The target is a PqqD family protein from an Acidobacteriota bacterium.

Target sequence: MIAITPATVLRRRSDVRYRRIEGEAVVLRQSAAEVLVLNEVGASVLDLADGERSVGEWIDALAEEYEGNSITLARDVLAFAAELAEAGLLEPVAGRSEP

Starting nanobody binder, numbered sequentially along its chain: QVQLQESGGGLVQAGESLRLSCAASGGTSSLERMGWFRQAPGKEREFVASISLRTGIIYAMDFVKGRFTISRDNSKNTLYLQMNSLKPEDTAVYYCAAALELRFSPDPSYFDYWGQGTQVTVSS

Predicted starting complex, target first:
């Protein structure tokens, strides 16, 4: 299991396709022939996982619209990233996620 | 020990709604995920939906979209499944399940605790 840190860059796995519908994401995992629906929180994390931005950059972007505790936001975003990676929806970009 | 108790099942007509509840008690602070499965006669137990207790991320099977909504009441350690527009093929025993690990999987083996189930019967 690769550790997720603010330096980690994540992308949607190549066998994952999704479409936003009414705030949710309908997600197809082509290699597993599996269709899932993620709520708005999960869908937003999928949008952010473009293979270009680090999780730290996600936190920074979300913080511009978030008035709460920045430490709490960072913990939540790291947990979101880890959860979706463990679910097989995201993967780290090679050479960019190593500490 | 975590204990899960479902309620709210019953007999309804096609097109009607039901709301299932699952009350969790015991060492619930260690739980990372709660969800619903269902099992129709002669079939394998099927994943319906789950919610991460840490993140609020919901995963659901596609047959659920637009009809079933999973939610929770944190103050009561209670999980809900709102089932609208019920169809005869939704007839099954519905089980509440809980997991100690953050990892999501629709496979029942990834869930550590189970309720006894509540019967939902939808007549045409």
């Amino acid at each position: 299991m690769i550790a997720i840190t603010p330096a980690t860059v994540l992308r949607r796995r190549s066998d994952v396709r999704y479409r936003r519908i009414e705030g949710e994401a309908v997600v197809l995992r082509q290699s597993a022939a599996e269709v899932l629906v993620l709520n708005e929180v999960g869908a937003s994390v999928l949008d952010l996982a473009d293979g270009e931005r680090s999780v730290g950059e996600w936190i920074d972007a979300l913080a511009e619209e978030y008035e709460g505790n920045s430490i709490t936001l960072a913990r939540d975003v790291l947990a979101f990233a880890a959860e979706l990676a463990e679910a097989g929806l995201l993967e780290p970009v090679a050479g960019r996620s190593e500490p | 020990q975590v204990q899960l108790q479902e309620s709210g099942g019953g007999l309804v007509q096609a097109g009607e709604s039901l709301r299932l509840s699952c009350a969790a008690s015991g060492g619930t602070s260690s739980l990372e995920r709660m969800g619903w499965f269902r099992q129709a006669p002669g079939k394998e137990r099927e994943f319906v939906a789950s919610i991460s207790l840490r993140t609020g991320i919901i995963y659901a099977m596609d047959f659920v979209k637009g009809r079933f909504t999973i939610s929770r009441d944190n103050s009561k350690n209670t999980l809900y499944l709102q089932m609208n527009s019920l169809k005869p093929e939704d007839t099954a025993v519905y089980y509440c399940a809980a997991a100690l690990e953050l990892r999501f999987s629709p496979d029942p083996s990834y869930f550590d605790y189970w309720g006894q189930g509540t019967q939902v019967t939808v007549s045409s």

All structures and effects described here come from computation, and none has been measured in an experiment.

## Variant 1: L102S

Problem: The binder's Leu102, in CDR3, packs against Glu83 on a target helix. What does L102S do?

Solution: The predicted effect is positive, and the change is kept. Ser102 hydrogen-bonds to Glu83. The binder's Tyr59 and Asp62 gain contacts with the target's Glu34 and Ala33, while its Arg33 loses a salt bridge to Glu83 and its Ile57 stops packing there. The gain may reflect this wider rearrangement as much as the new bond.

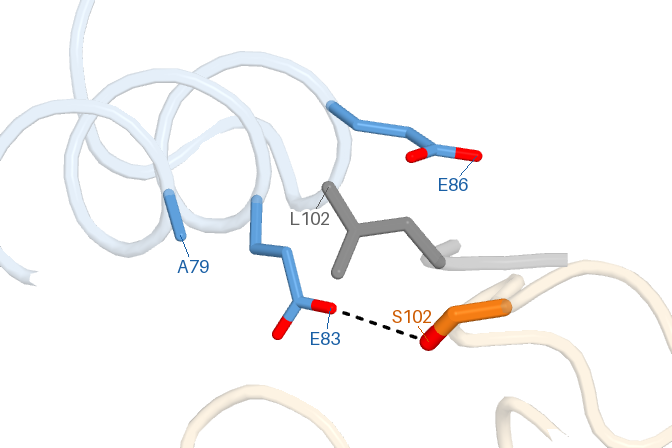
L102S near the target's Ala79, Glu83 and Glu86, with the old side chain gray, the new one orange and target residues blue. Dashes in these pictures mark polar contacts in a single prediction; only those that persist from model to model count as bonds in the text.

## Variant 2: R54P

Problem: Arg54, in the binder's CDR2, rests on the target's Ala79. How does R54P fare?

Solution: It is a poorer predicted binder. Pro54 loses that contact and only grazes the target's Glu83. Proline may also constrain the loop unfavorably.

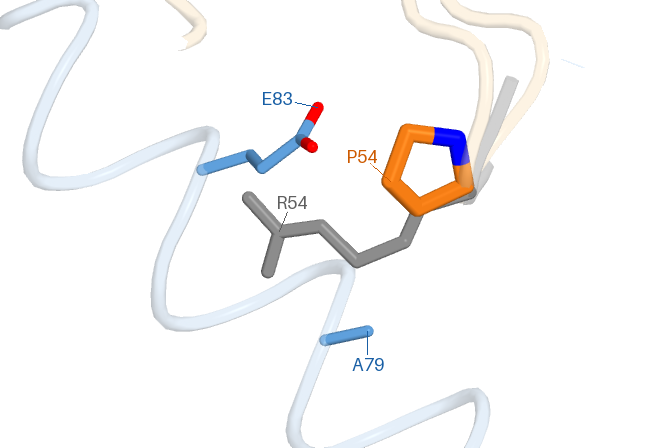
R54P beside the target's Ala79 and Glu83.

## Variant 3: G56M

Problem: Gly56, in CDR2, only brushes the target's Val37. What follows from G56M?

Solution: The prediction is essentially unchanged, and glycine stays. Met56 makes the same faint contact, so the added bulk apparently finds little to pack against.

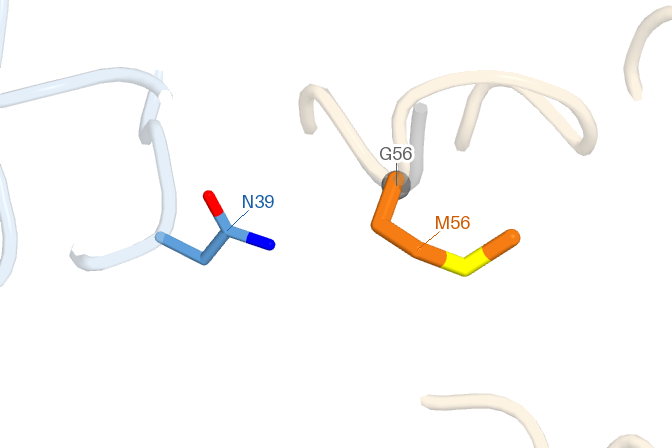
G56M with the target's Asn39.

## Variant 4: R103L and F104L

Problem: In CDR3, Arg103 grazes the target's Glu86, and Phe104 packs against its Leu36, Glu83 and Ala87. What happens with R103L and F104L together?

Solution: The variant comes out far behind in the prediction. Leu103 makes no stable contact, Leu104 keeps only Ala87, and the binder's Ile57 loses Leu36. Thinner hydrophobic packing is a plausible cause, though the two changes cannot be separated.

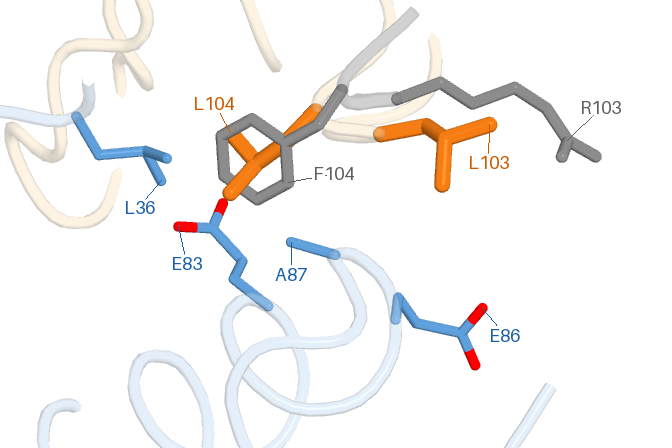
R103L and F104L with the target's Leu36, Glu83, Glu86 and Ala87.

## Variant 5: S52E and Y59K

Problem: In CDR2, Ser52 hydrogen-bonds to the target's Glu83. Tyr59 hydrogen-bonds to the target's Glu34 and packs against it and Leu36. What do S52E and Y59K do?

Solution: They are expected to hurt greatly, and no reliable binding position emerges. Glu52 could be repelled by Glu83, and Lys59 lacks a ring for packing. Either may be responsible.

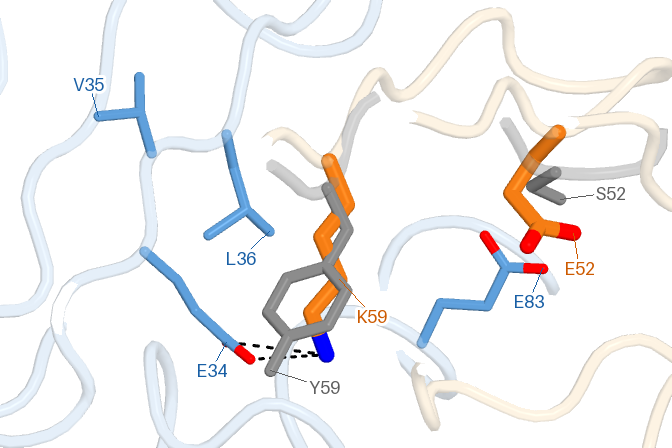
S52E and Y59K with the target's Glu34, Val35, Leu36 and Glu83.

## Variant 6: T55S

Problem: Thr55, in CDR2, packs against the target's Ala79, Phe80 and Glu83 and hydrogen-bonds to Glu83. How does T55S compare?

Solution: It is expected to be a weaker binder. Ser55 keeps the hydrogen bond but packs only on Phe80, and the binder's Ile57 loses the target's Leu36. Threonine's methyl group probably helps fill the space against the helix.

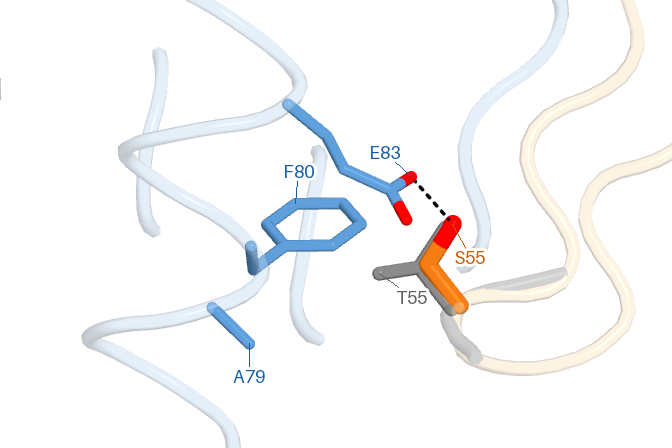
T55S against the target's Ala79, Phe80 and Glu83.

## Variant 7: I57G and Y59V

Problem: Ile57, in CDR2, sits among the target's Leu36, Leu38, Phe80 and Leu84, while Tyr59 contacts its Glu34 and Leu36. What is the effect of I57G with Y59V?

Solution: The predicted effect is strongly negative, and the binder cannot be placed with confidence. Glycine offers the hydrophobic patch no side chain, and valine cannot make tyrosine's hydrogen bond. Both losses may contribute.

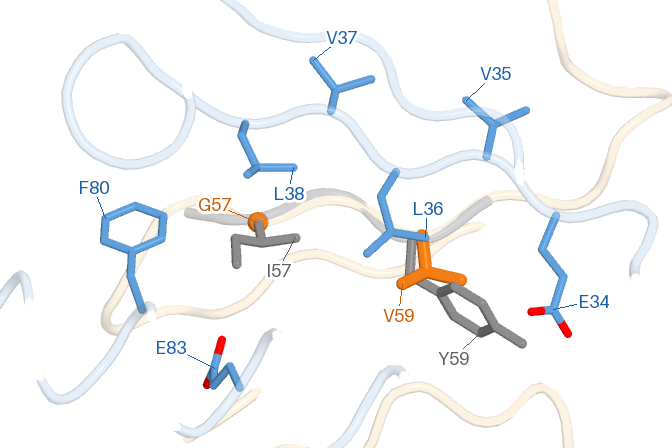
I57G and Y59V laid onto the earlier design's pose, with the target's Glu34 through Leu38, Phe80 and Glu83.

## Variant 8: T55K and Y59K

Problem: The binder's Thr55 and Tyr59 hydrogen-bond to the target's Glu83 and Glu34, respectively, and both pack nearby. How do T55K and Y59K fare?

Solution: This is a much poorer predicted binder, with no dependable placement. Although lysine complements glutamate's charge, long flexible chains may fit these sites badly. The effect of each change is unknown.

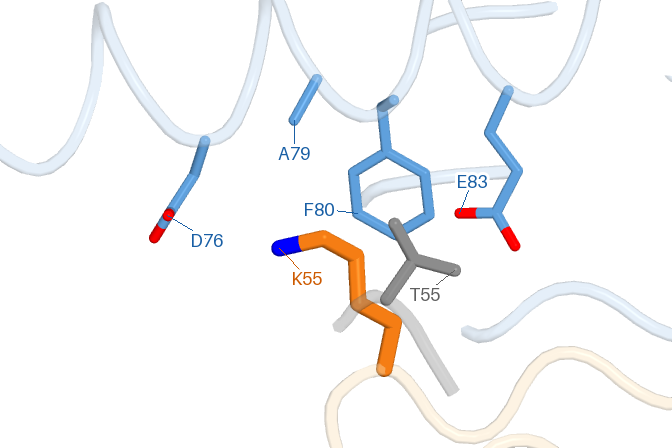
T55K with the target's Asp76, Ala79, Phe80 and Glu83.

## Variant 9: R54V and I57L

Problem: The binder's Arg54 touches the target's Ala79, and Ile57 packs on its Leu36, Leu38, Phe80 and Leu84. What do R54V and I57L do?

Solution: The pair comes out far behind in the prediction. Val54 only skims Ala79 and Glu83, and Leu57 loses Leu36 while keeping the other three contacts. Isoleucine's branching may fit better, but the change at 54 could also explain the drop.

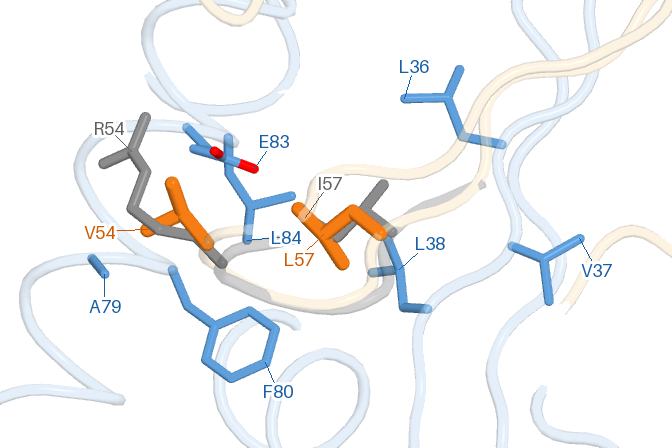
R54V and I57L with the target's Leu36, Val37, Leu38, Ala79, Phe80, Glu83 and Leu84.

## Variant 10: S102N

Problem: The binder's Ser102 hydrogen-bonds to the target's Glu83. What does S102N do?

Solution: The predicted effect is neutral, so serine stays. Asn102 also bonds to Glu83, suggesting that the two small polar residues do the same job.

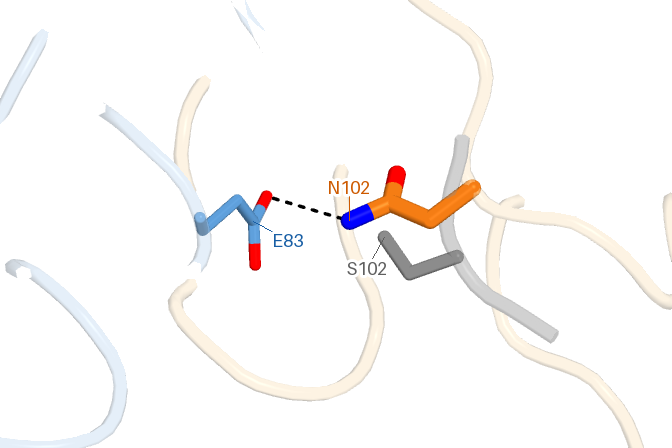
S102N beside the target's Glu83.

## Variant 11: I57H

Problem: The binder's Ile57 contacts the target's Leu36, Leu38, Phe80 and Leu84. What follows from I57H alone?

Solution: It is expected to be a far weaker binder, and the modelled placement becomes unreliable. A flat, polar ring probably suits these nonpolar neighbors poorly. This single change shows how sensitive position 57 is.

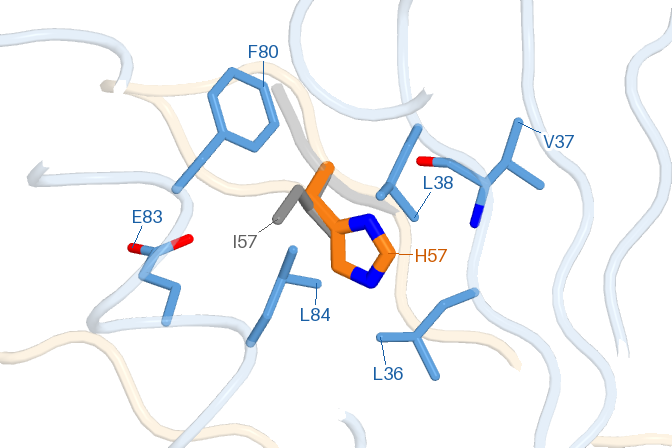
I57H laid onto the earlier design's pose, with the target's Leu36, Val37, Leu38, Phe80, Glu83 and Leu84.

## Variant 12: S52T

Problem: The binder's Ser52 hydrogen-bonds to the target's Glu83. How does S52T compare?

Solution: The change is expected to hurt. Thr52 keeps the bond and adds packing on Glu83. However, the binder's Thr55 stops packing there, and its Ile57 trades the target's Leu36 for Glu83. The extra methyl may nudge the loop out of its best fit.

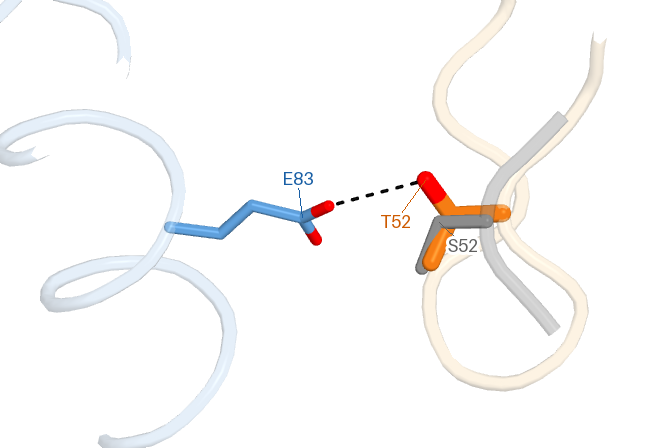
S52T beside the target's Glu83.

## Variant 13: T55S and F104L

Problem: The binder's Thr55 contacts the target's Ala79, Phe80 and Glu83, and Phe104 contacts its Leu36, Glu83 and Ala87. What happens with T55S and F104L together?

Solution: The predicted effect is strongly negative, and the binder shifts. Ser55 packs only on Phe80 and makes a backbone hydrogen bond with the target's Asn39, while Leu104 loses Leu36. The binder's Ser52 and Ser55 no longer bond to Glu83, and its Ile57 loses the target's Leu36 and Leu84, although its Asp62 gains the target's Val35. T55S alone costs less, so F104L probably adds to the damage.

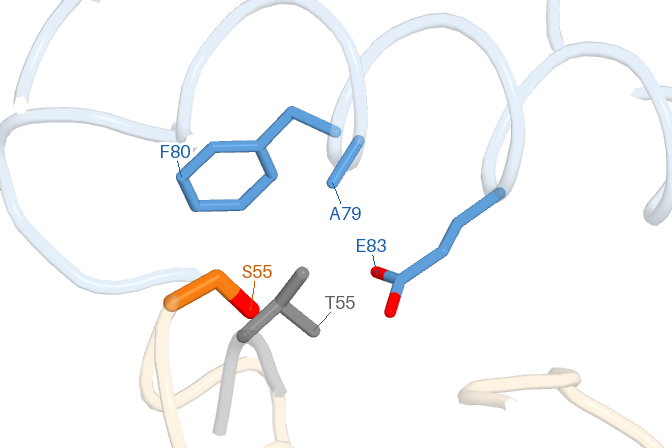
T55S with the target's Ala79, Phe80 and Glu83.

## Variant 14: R103N

Problem: The binder's Arg103 makes only a glancing contact with the target's Glu86. What does R103N do?

Solution: It gives a poorer predicted binder. Asn103 has no lasting target contact, though the binder's Met61 now packs on the target's Ala33. These contacts explain little, but losing a positive charge near the acidic helix may matter.

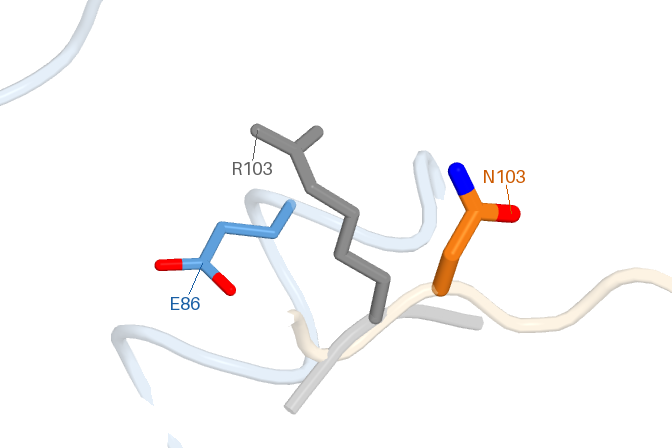
R103N near the target's Glu86.

## Variant 15: F104D

Problem: The binder's Phe104 packs on the target's Leu36, Glu83 and Ala87. How does F104D fare?

Solution: It comes out behind in the prediction. Asp104 forms a salt bridge with the target's Arg29, and the binder's Arg33 and Ile57 regain their contacts with Glu83. These gains apparently fail to make up for the ring's lost packing.

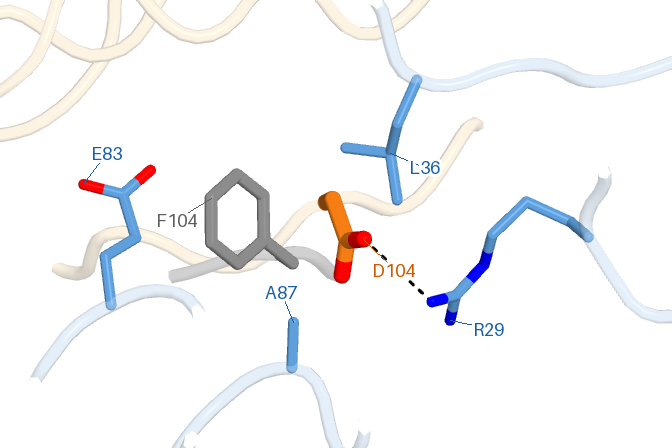
F104D with the target's Arg29, Leu36, Glu83 and Ala87.

## Variant 16: Y59H

Problem: The binder's Tyr59 hydrogen-bonds to Glu34 and packs on Glu34 and Leu36, along a target strand. What is the effect of Y59H?

Solution: The variant is a better predicted binder and becomes the best design so far. His59 makes the same contacts, so they do not explain the gain. A smaller ring that can still donate a hydrogen bond may fit more comfortably.

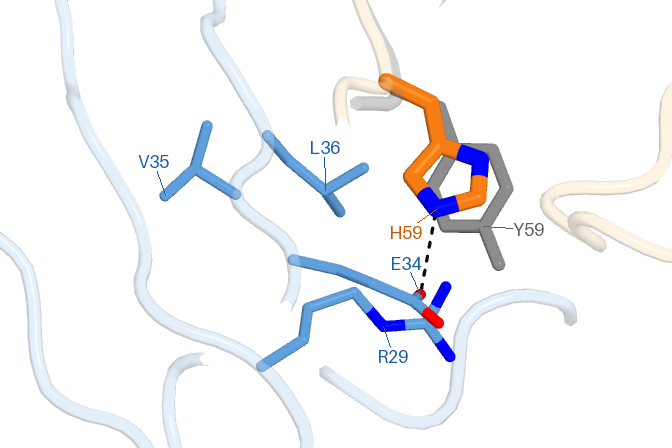
Y59H with the target's Arg29, Glu34, Val35 and Leu36.

## Variant 17: R33E and S102L

Problem: The binder's Arg33, in CDR1, grazes the target's Glu83, and Ser102 hydrogen-bonds to it. What do R33E and S102L do together?

Solution: They are expected to help, and both are carried forward. Glu33 has no consistent target contact, and Leu102 packs on Glu83 again. The contacts give no clear reason, and neither change can be credited alone. Since leaving leucine was favorable in variant 1, the preference at 102 may depend on the surrounding residues.

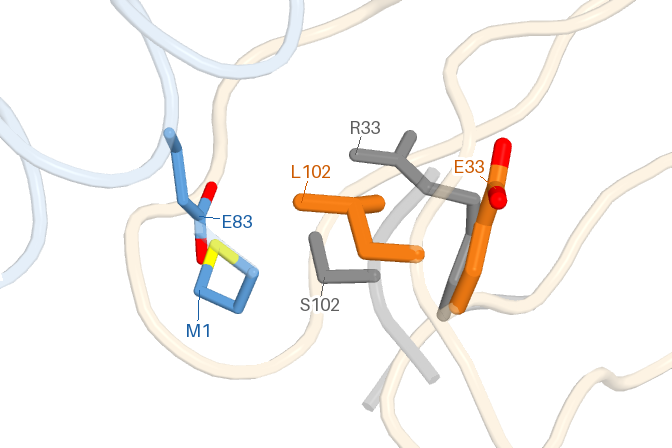
R33E and S102L with the target's Met1 and Glu83.

## Variant 18: T55I

Problem: The binder's Thr55 packs on the target's Ala79, Phe80 and Glu83 and hydrogen-bonds to Glu83. How does T55I compare?

Solution: The predicted effect is negative. Ile55 keeps all three packing contacts, and the binder's Ile58 gains packing on the target's Val37, but the hydrogen bond is gone. Together with T55S, this suggests that the site needs both threonine's hydroxyl and its methyl.

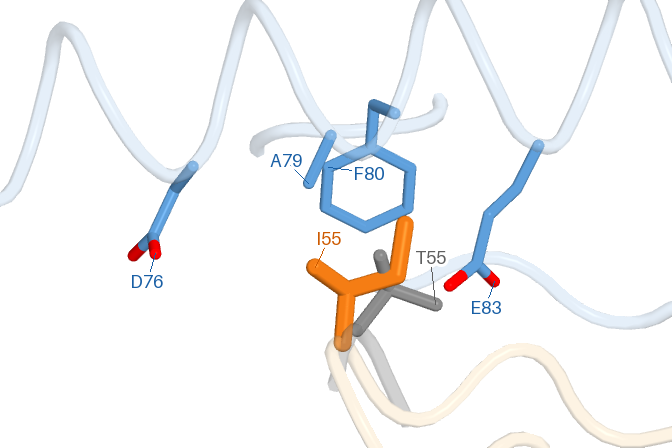
T55I with the target's Asp76, Ala79, Phe80 and Glu83.

## Variant 19: L102H

Problem: The binder's Leu102 packs on the target's Glu83. What follows from L102H?

Solution: It is expected to be a weaker binder, even though His102 keeps that packing and hydrogen-bonds to the target's Glu83 and Glu86. The contacts do not account for the loss. The new bonds may not repay the cost of displacing water from these polar groups.

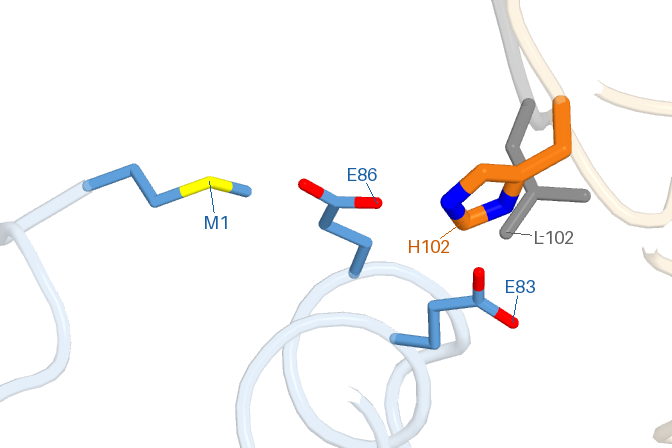
L102H with the target's Met1, Glu83 and Glu86.

## What the target wants

The best design overall is variant 17: QVQLQESGGGLVQAGESLRLSCAASGGTSSLEEMGWFRQAPGKEREFVASISLRTGIIHAMDFVKGRFTISRDNSKNTLYLQMNSLKPEDTAVYYCAAALELRFSPDPSYFDYWGQGTQVTVSS

It differs from the start only by R33E and Y59H. It is a much better predicted binder, with a confidently modelled interface.

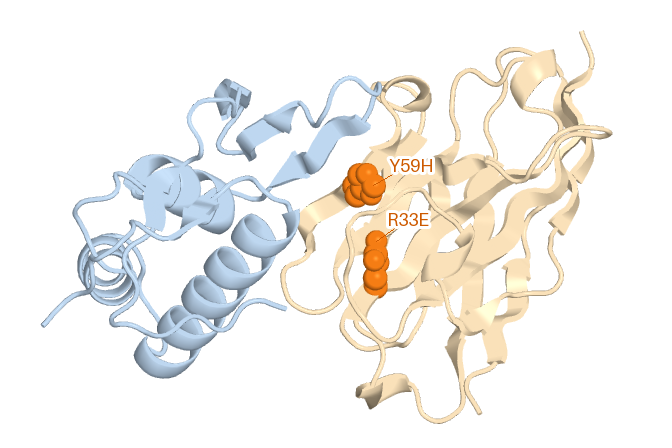
The whole final complex, with the target pale blue, the binder pale orange and the side chains that differ from the start as orange spheres.

The predictions favor a binder that lies along the target's strand and packs against the adjacent helix. The binder's Ile58, Ala60 and Asp62 pair backbone to backbone with the target's Val37, Val35 and Ala33. Its Ile57 supplies a branched nonpolar side chain to the target's Leu36, Leu38, Phe80 and Leu84, and its Phe104 lays a large ring across Leu36, Glu83 and Ala87.

Around this core, they favor well-fitting hydrogen-bond donors: the binder's Ser52 and Thr55 for the target's Glu83, and His59 for its Glu34. Arginine is preferred at binder positions 54 and 103 among the residues tried. Position 102 depends on context, with leucine accompanying Glu33 in the best design. The binder's Glu32 remains close to the like-charged Glu83 of the target, a possible liability that is untested.

The predictions argue against a polar residue at binder position 57, removing the ring at 104, adding bulk at 52, or giving up either the hydroxyl or the methyl at 55. They do not reward an extra hydrogen bond or salt bridge for its own sake, especially when it costs hydrophobic packing.